Researcher: The target is a helix-turn-helix domain-containing protein from Chromatiaceae. Its site combines a largely nonpolar helical surface with loops and acidic strand residues.

Target sequence: MQLTNAETASLLGVHPRTYRGWLATGQAAPAAVRLLAILAGFVPWVGWDGWEVERGLLFPPGYTRGGIAPGEFFALVFYRQQVSEQRRLLLEREARITQLQAEVAALDERVERLQAQRSGVARSRYRRR

Starting minibinder, 86 residues: METERERRRREALLRLLDNLLEFIRIVESFRRGEISAEEAILRAIEIKNRLEELKARIEDEEVRELYDWVINRIVTPPISTVMRML

Co-folded model of the target and the binder:
């Protein structure tokens, strides 16, 4: 859970004696600090602030689930095309729903007029929905 | 023979490394669900403040730049992100 000196040395790719020597002499390169941050999964480049890499997945800021696999970046062009197509279809369906709702409203109004003309009839023979 | 400047540089780099390791442990504990987001933010803010205080006393420009890098690229973004979620 916590990183020991041995675990830190292993993460950095150096022998534990080398790492302990760095601590004792202060000869640890500033590069060791940067490398440790990157190997812990931080992405410290401009534009990527807050992104993290964990267990082979890339996580957007604030996400703890649903990381992005490397293969998904190869498919990005296809995903964008698929999303664009789905958006187009959704707009067409929304327009059709609006049209059908207007037709139903018009038919309902027409039924009401016909029922008013037949005033005195006790009730419709048809079951309502 | 190590000069006073070389000794202060060495100490600054070791303190930076220690604080970075502590921050990494906090983030790992949060991801495993061992501490809450509030606990993680509070501890991370303490680390950020310590690093800022240490940075203010550092004369070596290269070491100050490394402190800035850790503060601005590693520690601060997760704090800002989680704060917006609360």
């Amino acid at each position: 859970m916590q990183l020991t000196n041995a675990e830190t040395a292993s993460l950095l790719g150096v022998h534990p004696r080398t790492y302990r020597g760095w601590l004792a002499t202060g000869q640890a390169a500033p590069a060791a600090v940067r490398l440790l941050a990157i190997l812990a999964g931080f992405v410290p480049w401009v534009g990527w602030d807050g992104w993290e890499v964990e267990r082979g997945l890339l996580f957007p800021p604030g996400y703890t689930r649903g990381g992005i696999a490397p293969g998904e970046f190869f498919a990005l062009v296809f995903y964008r095309q698929q999303v664009s197509e789905q958006r187009r279809l959704l707009l067409e369906r929304e327009a059709r729903i609006t049209q059908l709702q207007a037709e139903v409203a018009a038919l309902d109004e027409r039924v009401e007029r016909l029922q008013a003309q037949r005033s005195g009839v006790a009730r419709s023979r048809y079951r309502r929905r | 023979m190590e000069t006073e400047r070389e000794r202060r540089r060495r100490e600054a780099l070791l303190r930076l490394l220690d604080n970075l390791l502590e921050f990494i442990r906090i983030v790992e504990s949060f991801r495993r669900g061992e501490i809450s987001a509030e606990e993680a933010i509070l501890r991370a803010i303490e680390i950020k403040n310590r690093l800022e205080e240490l940075k203010a006393r550092i004369e070596d420009e290269e070491v100050r730049e490394l402190y800035d890098w850790v503060i601005n690229r590693i520690v601060t973004p997760p704090i800002s992100t989680v704060m917006r979620m609360l």

Modeller: The binder faces it with helices 1 and 3. All structures and binding outcomes here are computed predictions, not laboratory measurements.

Researcher: The starting design is our baseline, and substitutions are always in the binder. The first candidate has V27R, E28Y and R73M. V27 grazes target F42 and E52, E28 has no steady partner, and R73 lies against target P44 and V46 and salt-bridges D49. Would it lose grip?

Modeller: Yes, its predicted grip loosens, and no reliable pose emerges. Losing the salt bridge may matter, but the three substitutions cannot be separated.

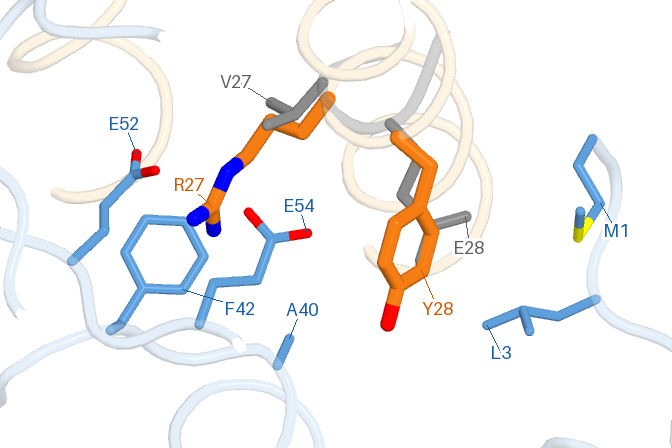
V27R and E28Y near target A40, F42 and E52, with old side chains gray, new ones orange and target residues blue. These views use one predicted model apiece and draw its polar contacts as dashes; a bond that most other predictions lack is treated as absent in the text.

Researcher: Take L21F, W69F and R73P. L21 touches target L3 and L36, W69 covers target R34, A37 and P44, and R73 pairs with target D49. Better, worse or equivalent?

Modeller: A worse binder, by prediction, with its placement uncertain. Proline may distort helix 3, and phenylalanine offers less surface than tryptophan.

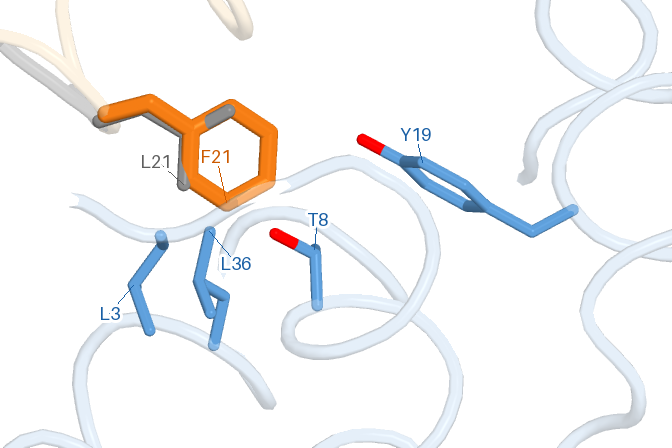
L21F laid onto the earlier pose, near target L3, T8, Y19 and L36.

Researcher: L16 rests on target V33, L20 on target V33, L36 and A37, and V70 just brushes target V33. With L16H, L20V and V70T, would binding remain the same?

Modeller: No, it is expected to decrease, and the docking is unresolved. Smaller or more polar side chains probably cover this greasy patch less well.

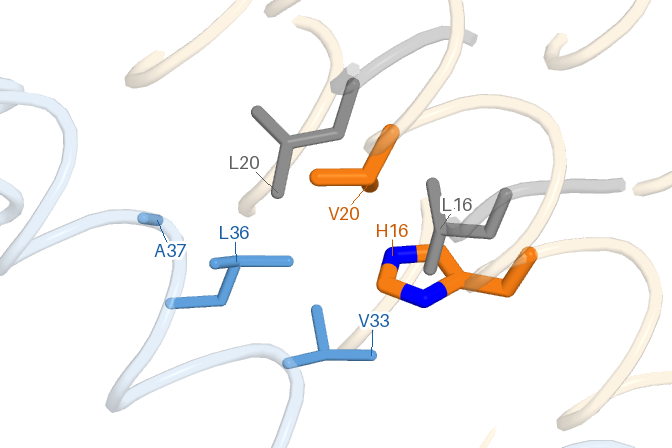
L20V and L16H near target V33, L36 and A37.

Researcher: Are L14I, L16K and L66G neutral together? L14 meets target L23, L16 target V33, and L66 target P30, V33 and R34.

Modeller: No, they are predicted to be detrimental, leaving no trustworthy pose. Lysine brings charge to a nonpolar spot, while glycine removes a side chain and favors helices poorly. Either could contribute.

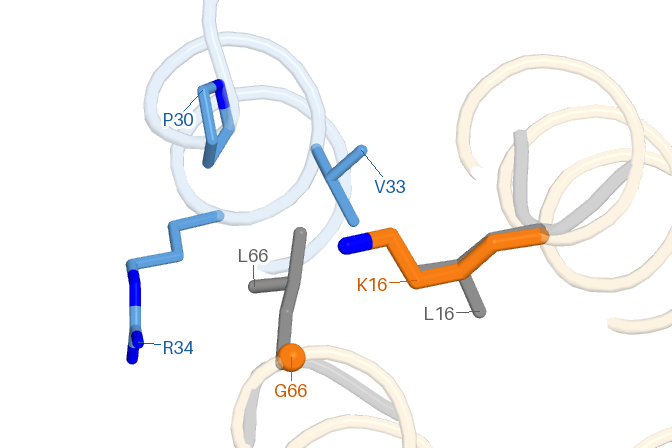
L66G and L16K laid onto the earlier pose, near target P30, V33 and R34.

Researcher: Does a candidate with R9W, L66R and P77L lose affinity? R9 skims target P30, L66 lies on target P30, V33 and R34, and P77 touches target D49.

Modeller: Yes, predicted affinity is lost, and the arrangement is unclear. One possible cause is repulsion between the new arginine and target R34.

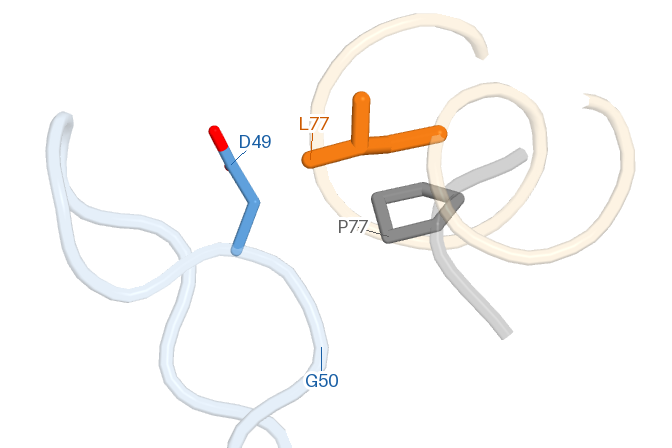
P77L laid onto the earlier pose, near target D49 and G50.

Researcher: L13 touches target P30, and L14 target L23. How does a candidate with L13Y and L14F bind compared with the baseline?

Modeller: More tightly, in the prediction, so it becomes the baseline. Y13 lies on target A29 and P30, and F14 spreads over target W22, L23, G26, Q27 and A28. Binder R10 also gains contact with target Q27 and a backbone hydrogen bond to target A28, and binder L17 reaches target L36. The broad rings probably cover this helix end and loop better than leucines, though their shares are unknown.

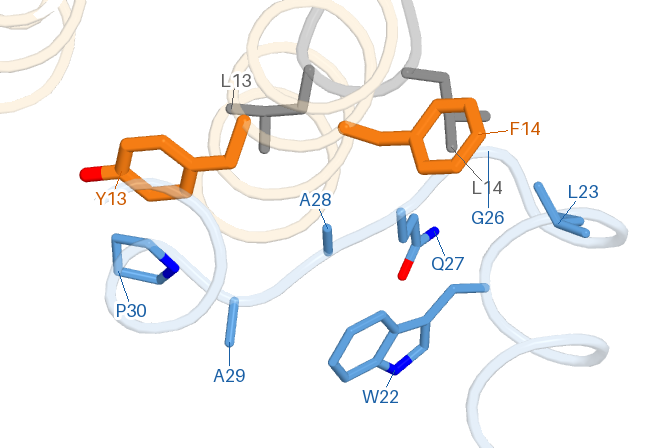
L14F and L13Y near target W22, L23 and the loop from G26 to P30.

Researcher: R10 now touches target Q27 and bonds backbone to backbone with target A28. Would R10M loosen the grip?

Modeller: Yes, the modelled grip loosens. M10 keeps both interactions and adds target P30, so the contacts don't explain the decline.

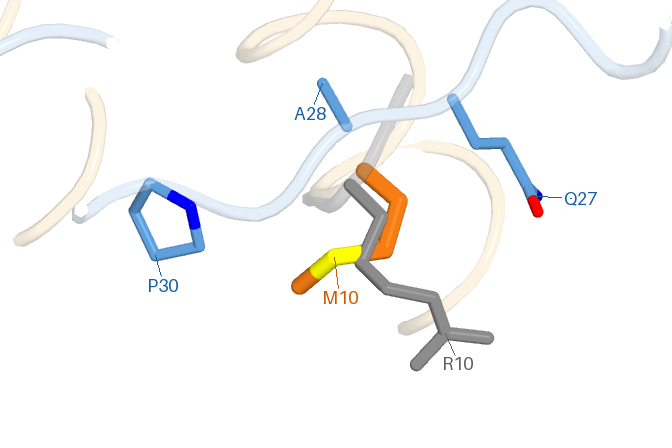
R10M near target Q27, A28 and P30.

Researcher: Evaluate E2R, F14G and L66F. E2 grazes target Q27, F14 covers target W22, L23 and the following loop, and L66 sits on target P30, V33 and R34.

Modeller: A far worse predicted binder, with no dependable pose. Stripping away the ring at 14 is a plausible cause, although the larger residue at 66 could also crowd the interface.

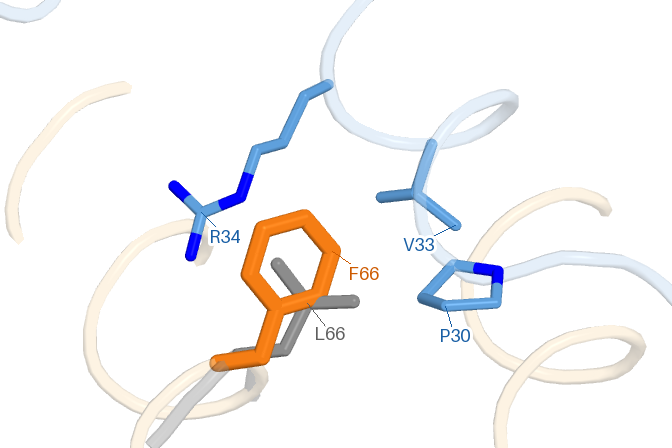
L66F laid onto the earlier pose, near target P30, V33 and R34.

Researcher: R10 contacts target Q27 and A28, R31 salt-bridges target E52 and E54, and R32 touches target M1. Would binding be unchanged with R10Y, R31N and R32A?

Modeller: No, computed binding decreases. Y10 and A32 find no lasting partners, and N31 makes only a hydrogen bond to target E52. Giving up charge pairing and contacts at both ends of the helix probably adds up.

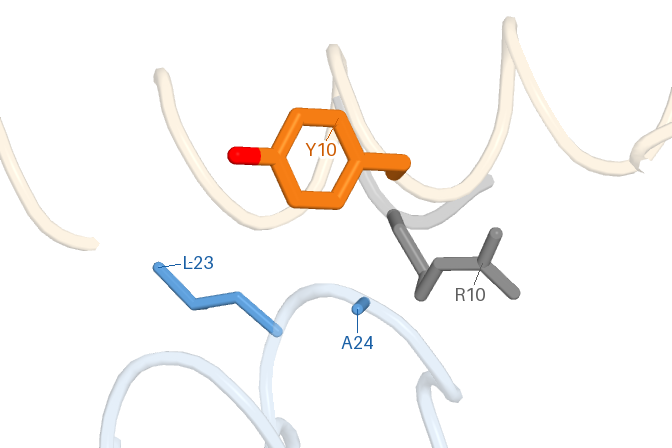
R10Y near target L23 and A24, with the old binder laid onto the new pose.

Researcher: S29 has no steady contact with the target. Is S29R neutral?

Modeller: No, the prediction is detrimental. R29 finds no partner either, and binder F14 loses target W22. The effect may be indirect, and its cause is unclear.

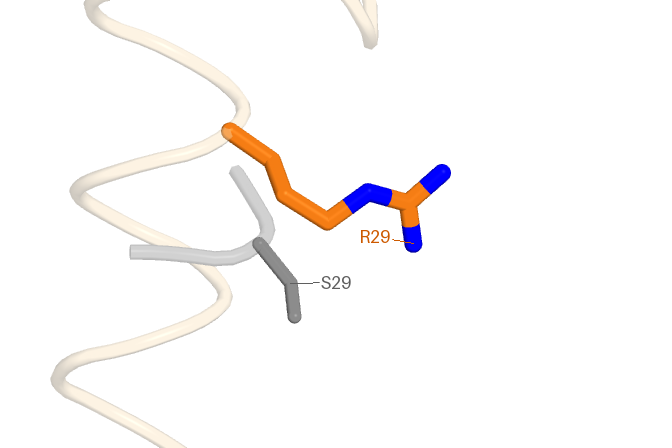
S29R, with no target residue close enough to be drawn.

Researcher: I24 rests on target L36 and A40, E28 scarcely reaches target M1, and P78 brushes target F42. Do I24L, E28F and P78K cost affinity?

Modeller: No, predicted affinity rises, making this the baseline. L24 adds target F42, F28 lies against target L3 and A40, and K78 touches target F42 and salt-bridges E52. Binder V27 settles on target F42, and binder R31 hydrogen-bonds to the backbone of target A40. More nonpolar cover and a new charge pair seem to outweigh losses elsewhere: R10 gives up its bond to target A28, and F14 leaves target W22 and Q27.

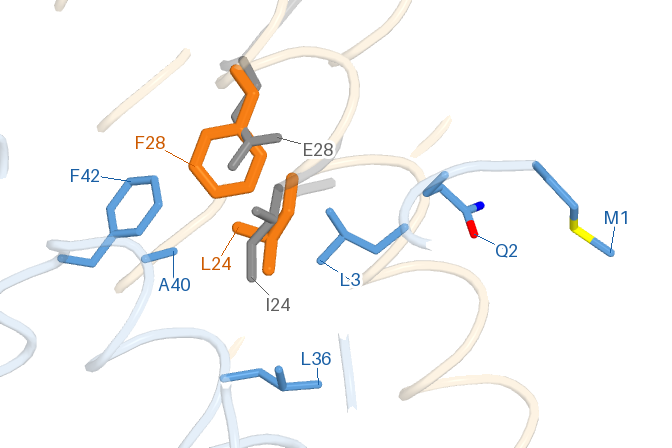
I24L and E28F near target M1, L3, L36, A40 and F42.

Researcher: In this baseline, R10 touches target T25 and G26 and hydrogen-bonds to the T25 backbone, while F23 meets target F42. How does a candidate with R10M and F23T compare?

Modeller: It is modelled as binding far more weakly, without a credible pose. Small, polar threonine probably cannot replace a ring against target F42, but this pair alone cannot assign the loss.

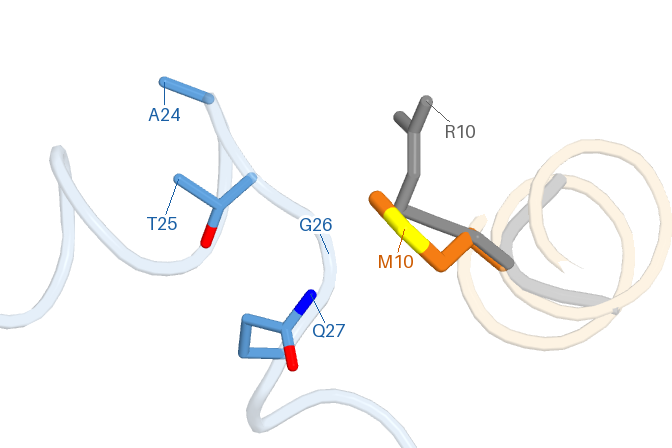
R10M laid onto the earlier pose, near target T25, G26 and Q27.

Researcher: L21 touches target L36, and R73 contacts target P44 and V46 and pairs with D49. Would L21F with R73K lose grip?

Modeller: Yes, the expected grip loosens. F21 adds target T8 and Y19, while K73 keeps P44 and the salt bridge but loses V46. The ring may fit awkwardly or lysine may pack less well; extra contacts need not mean improvement.

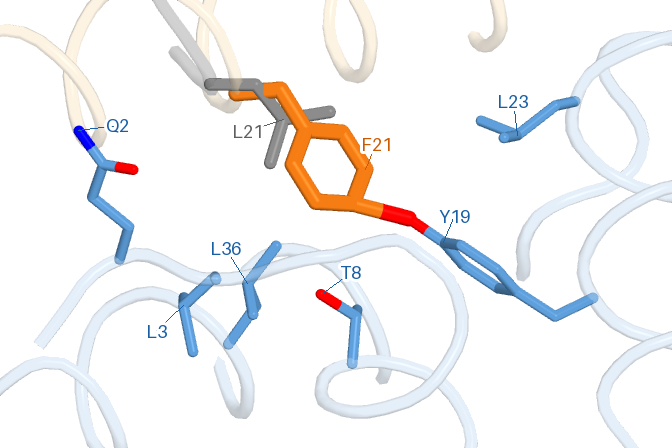
L21F near target L3, T8, Y19 and L36.

Researcher: R31 bonds to the backbone of target A40, salt-bridges target E52 and touches E54. I74 rests on target A37 and F42. How would you rate R31H with I74T?

Modeller: As a much worse predicted binder, whose position is uncertain. Histidine is shorter than arginine and mostly uncharged, and threonine puts a hydroxyl into a nonpolar patch. Both could hurt.

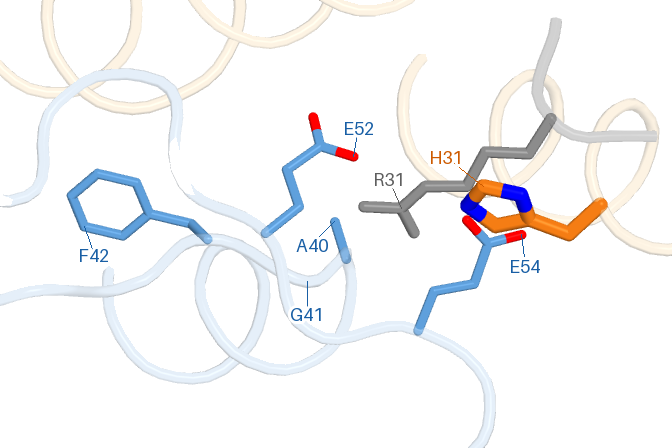
R31H near target A40, F42, E52 and E54.

Researcher: Now consider F14D, R31H and I74M. F14 touches target L23 and G26, R31 holds target A40 and E52, and I74 meets target A37 and F42. Would binding stay level?

Modeller: No, predicted binding falls steeply, again with no settled pose. R31H is common to both these candidates, which casts suspicion on it, but aspartate against target L23 is also a likely mismatch.

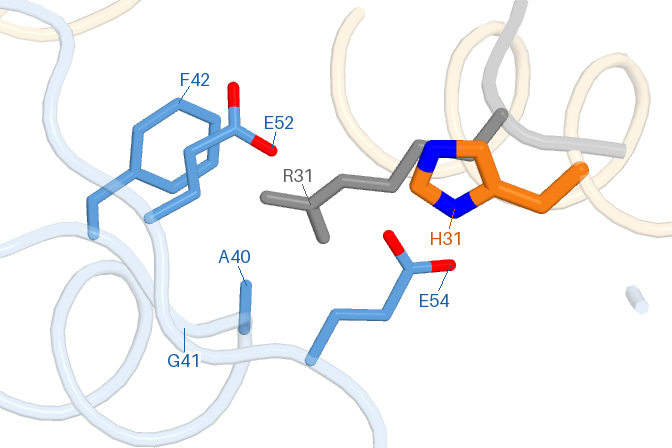
R31H beside target A40, G41, F42, E52 and E54.

Researcher: R10 contacts target T25 and G26, R73 target P44, V46 and D49, and P77 target D49. Is the combination R10E, R73Q and P77K neutral?

Modeller: Yes, roughly neutral in the prediction, so the baseline stays. E10 touches target Q27 and Q73 loses steady contact, but K77 now salt-bridges target D49. The positive charge may be able to serve from one helical turn away. New contacts from binder F14 to target Q27, and from binder F28 and R32 to target M1, may also compensate.

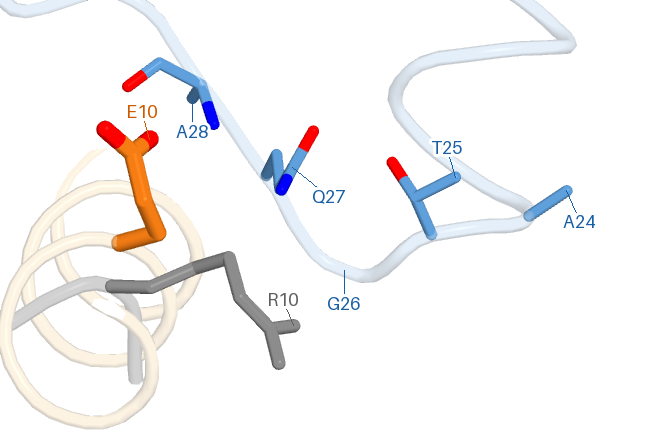
R10E near target T25, G26, Q27 and A28.

Researcher: With R10 still against target T25 and G26, does R10M alone lose affinity on this baseline?

Modeller: No, it gains predicted affinity and is carried forward. M10 touches target Q27 and P30 and restores the backbone bond to A28, while binder F14 regains target W22, Q27 and A28. When this substitution ranked worse earlier, those restored contacts were already present, so its value seems to depend on context. The result also implicates F23T in the large loss when the two were paired.

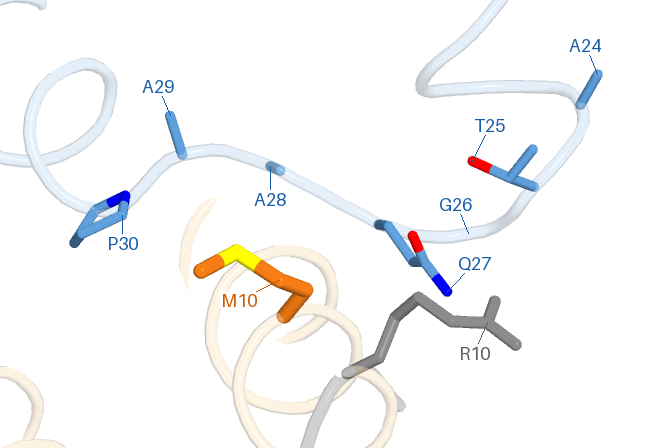
R10M near target Q27, A28, A29 and P30.

Researcher: L24 contacts target L3, L36, A40 and F42, and T81 touches target P61. How does a candidate with L24I and T81V bind?

Modeller: About as the baseline is predicted to, so neither is kept. I24 loses target F42, and V81 retains target P61. Binder K78 slips off target F42 and M85 off target G62, while L20 gains target A37. Similarly sized side chains appear tolerated, which suggests I24L was not the main source of the earlier gain.

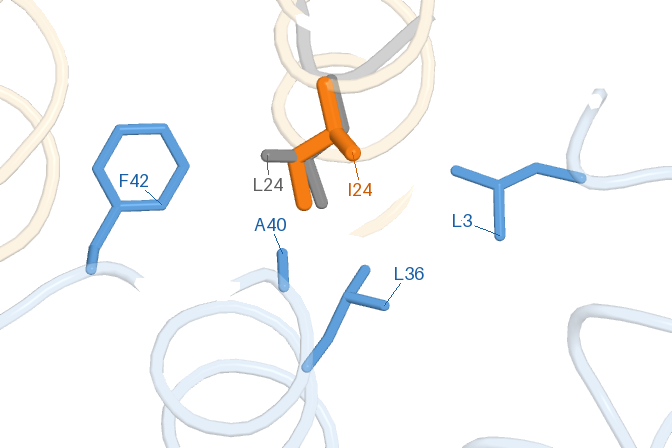
L24I near target L3, L36, A40 and F42.

Researcher: R31 bonds to the target A40 backbone and pairs with E52. R73 touches target P44 and pairs with D49. Would R31K with R73A lose grip?

Modeller: Yes, the predicted grip loosens greatly. K31 pairs with target E54 instead. A73 touches target D49 and makes a backbone bond to G50, but no salt bridge. Binder P77 and T81 gain loop contacts, while L20, F23 and L24 lose target V33, F42 and L3, respectively. The binder seems to shift at the expense of its central packing, and this time no lysine at 77 supplies the missing charge.

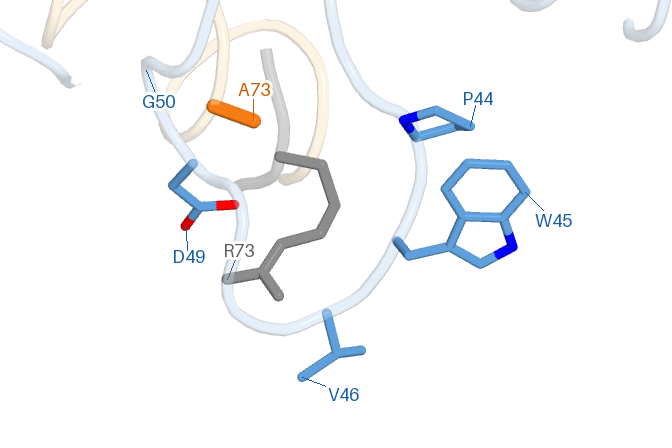
R73A near target P44, V46, D49 and G50.

Researcher: Which design is best overall?

Modeller: The one carrying R10M, L13Y, L14F, I24L, E28F and P78K. It is predicted to bind far better than the start, with a confidently modelled interface.

Final sequence: METERERRRMEAYFRLLDNLLEFLRIVFSFRRGEISAEEAILRAIEIKNRLEELKARIEDEEVRELYDWVINRIVTPKISTVMRML

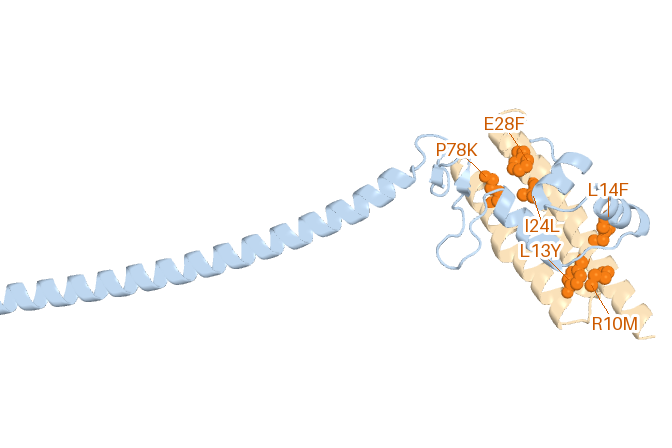
The final complex, with the target pale blue, the binder pale orange and side chains that differ from the start as orange spheres.

Researcher: What does this target want from a binder?

Modeller: The predictions favor a long nonpolar face with positive charges along its edge, although most substitutions came in groups, leaving individual roles inferred. Aromatic rings at binder 13 and 14 suit the stretch from target W22 to P30, and methionine at 10 helps in the final context. Binder leucines 16, 17, 20, 21 and 66 cover the surface around target V33 and L36, with W69 over target R34, A37 and P44. Binder F23, V27, F28, I74 and leucine or isoleucine at 24 fill the region around target L3, A40 and F42.

For the acidic edge, they favor arginine at binder 31 and lysine at 78 facing target E52, and a positive partner for target D49, from arginine at 73 or possibly lysine at 77. They argue against shrinking the central nonpolar side chains or making them polar, introducing glycine or proline within the contacting helices, and removing the charges that face those acids without a replacement.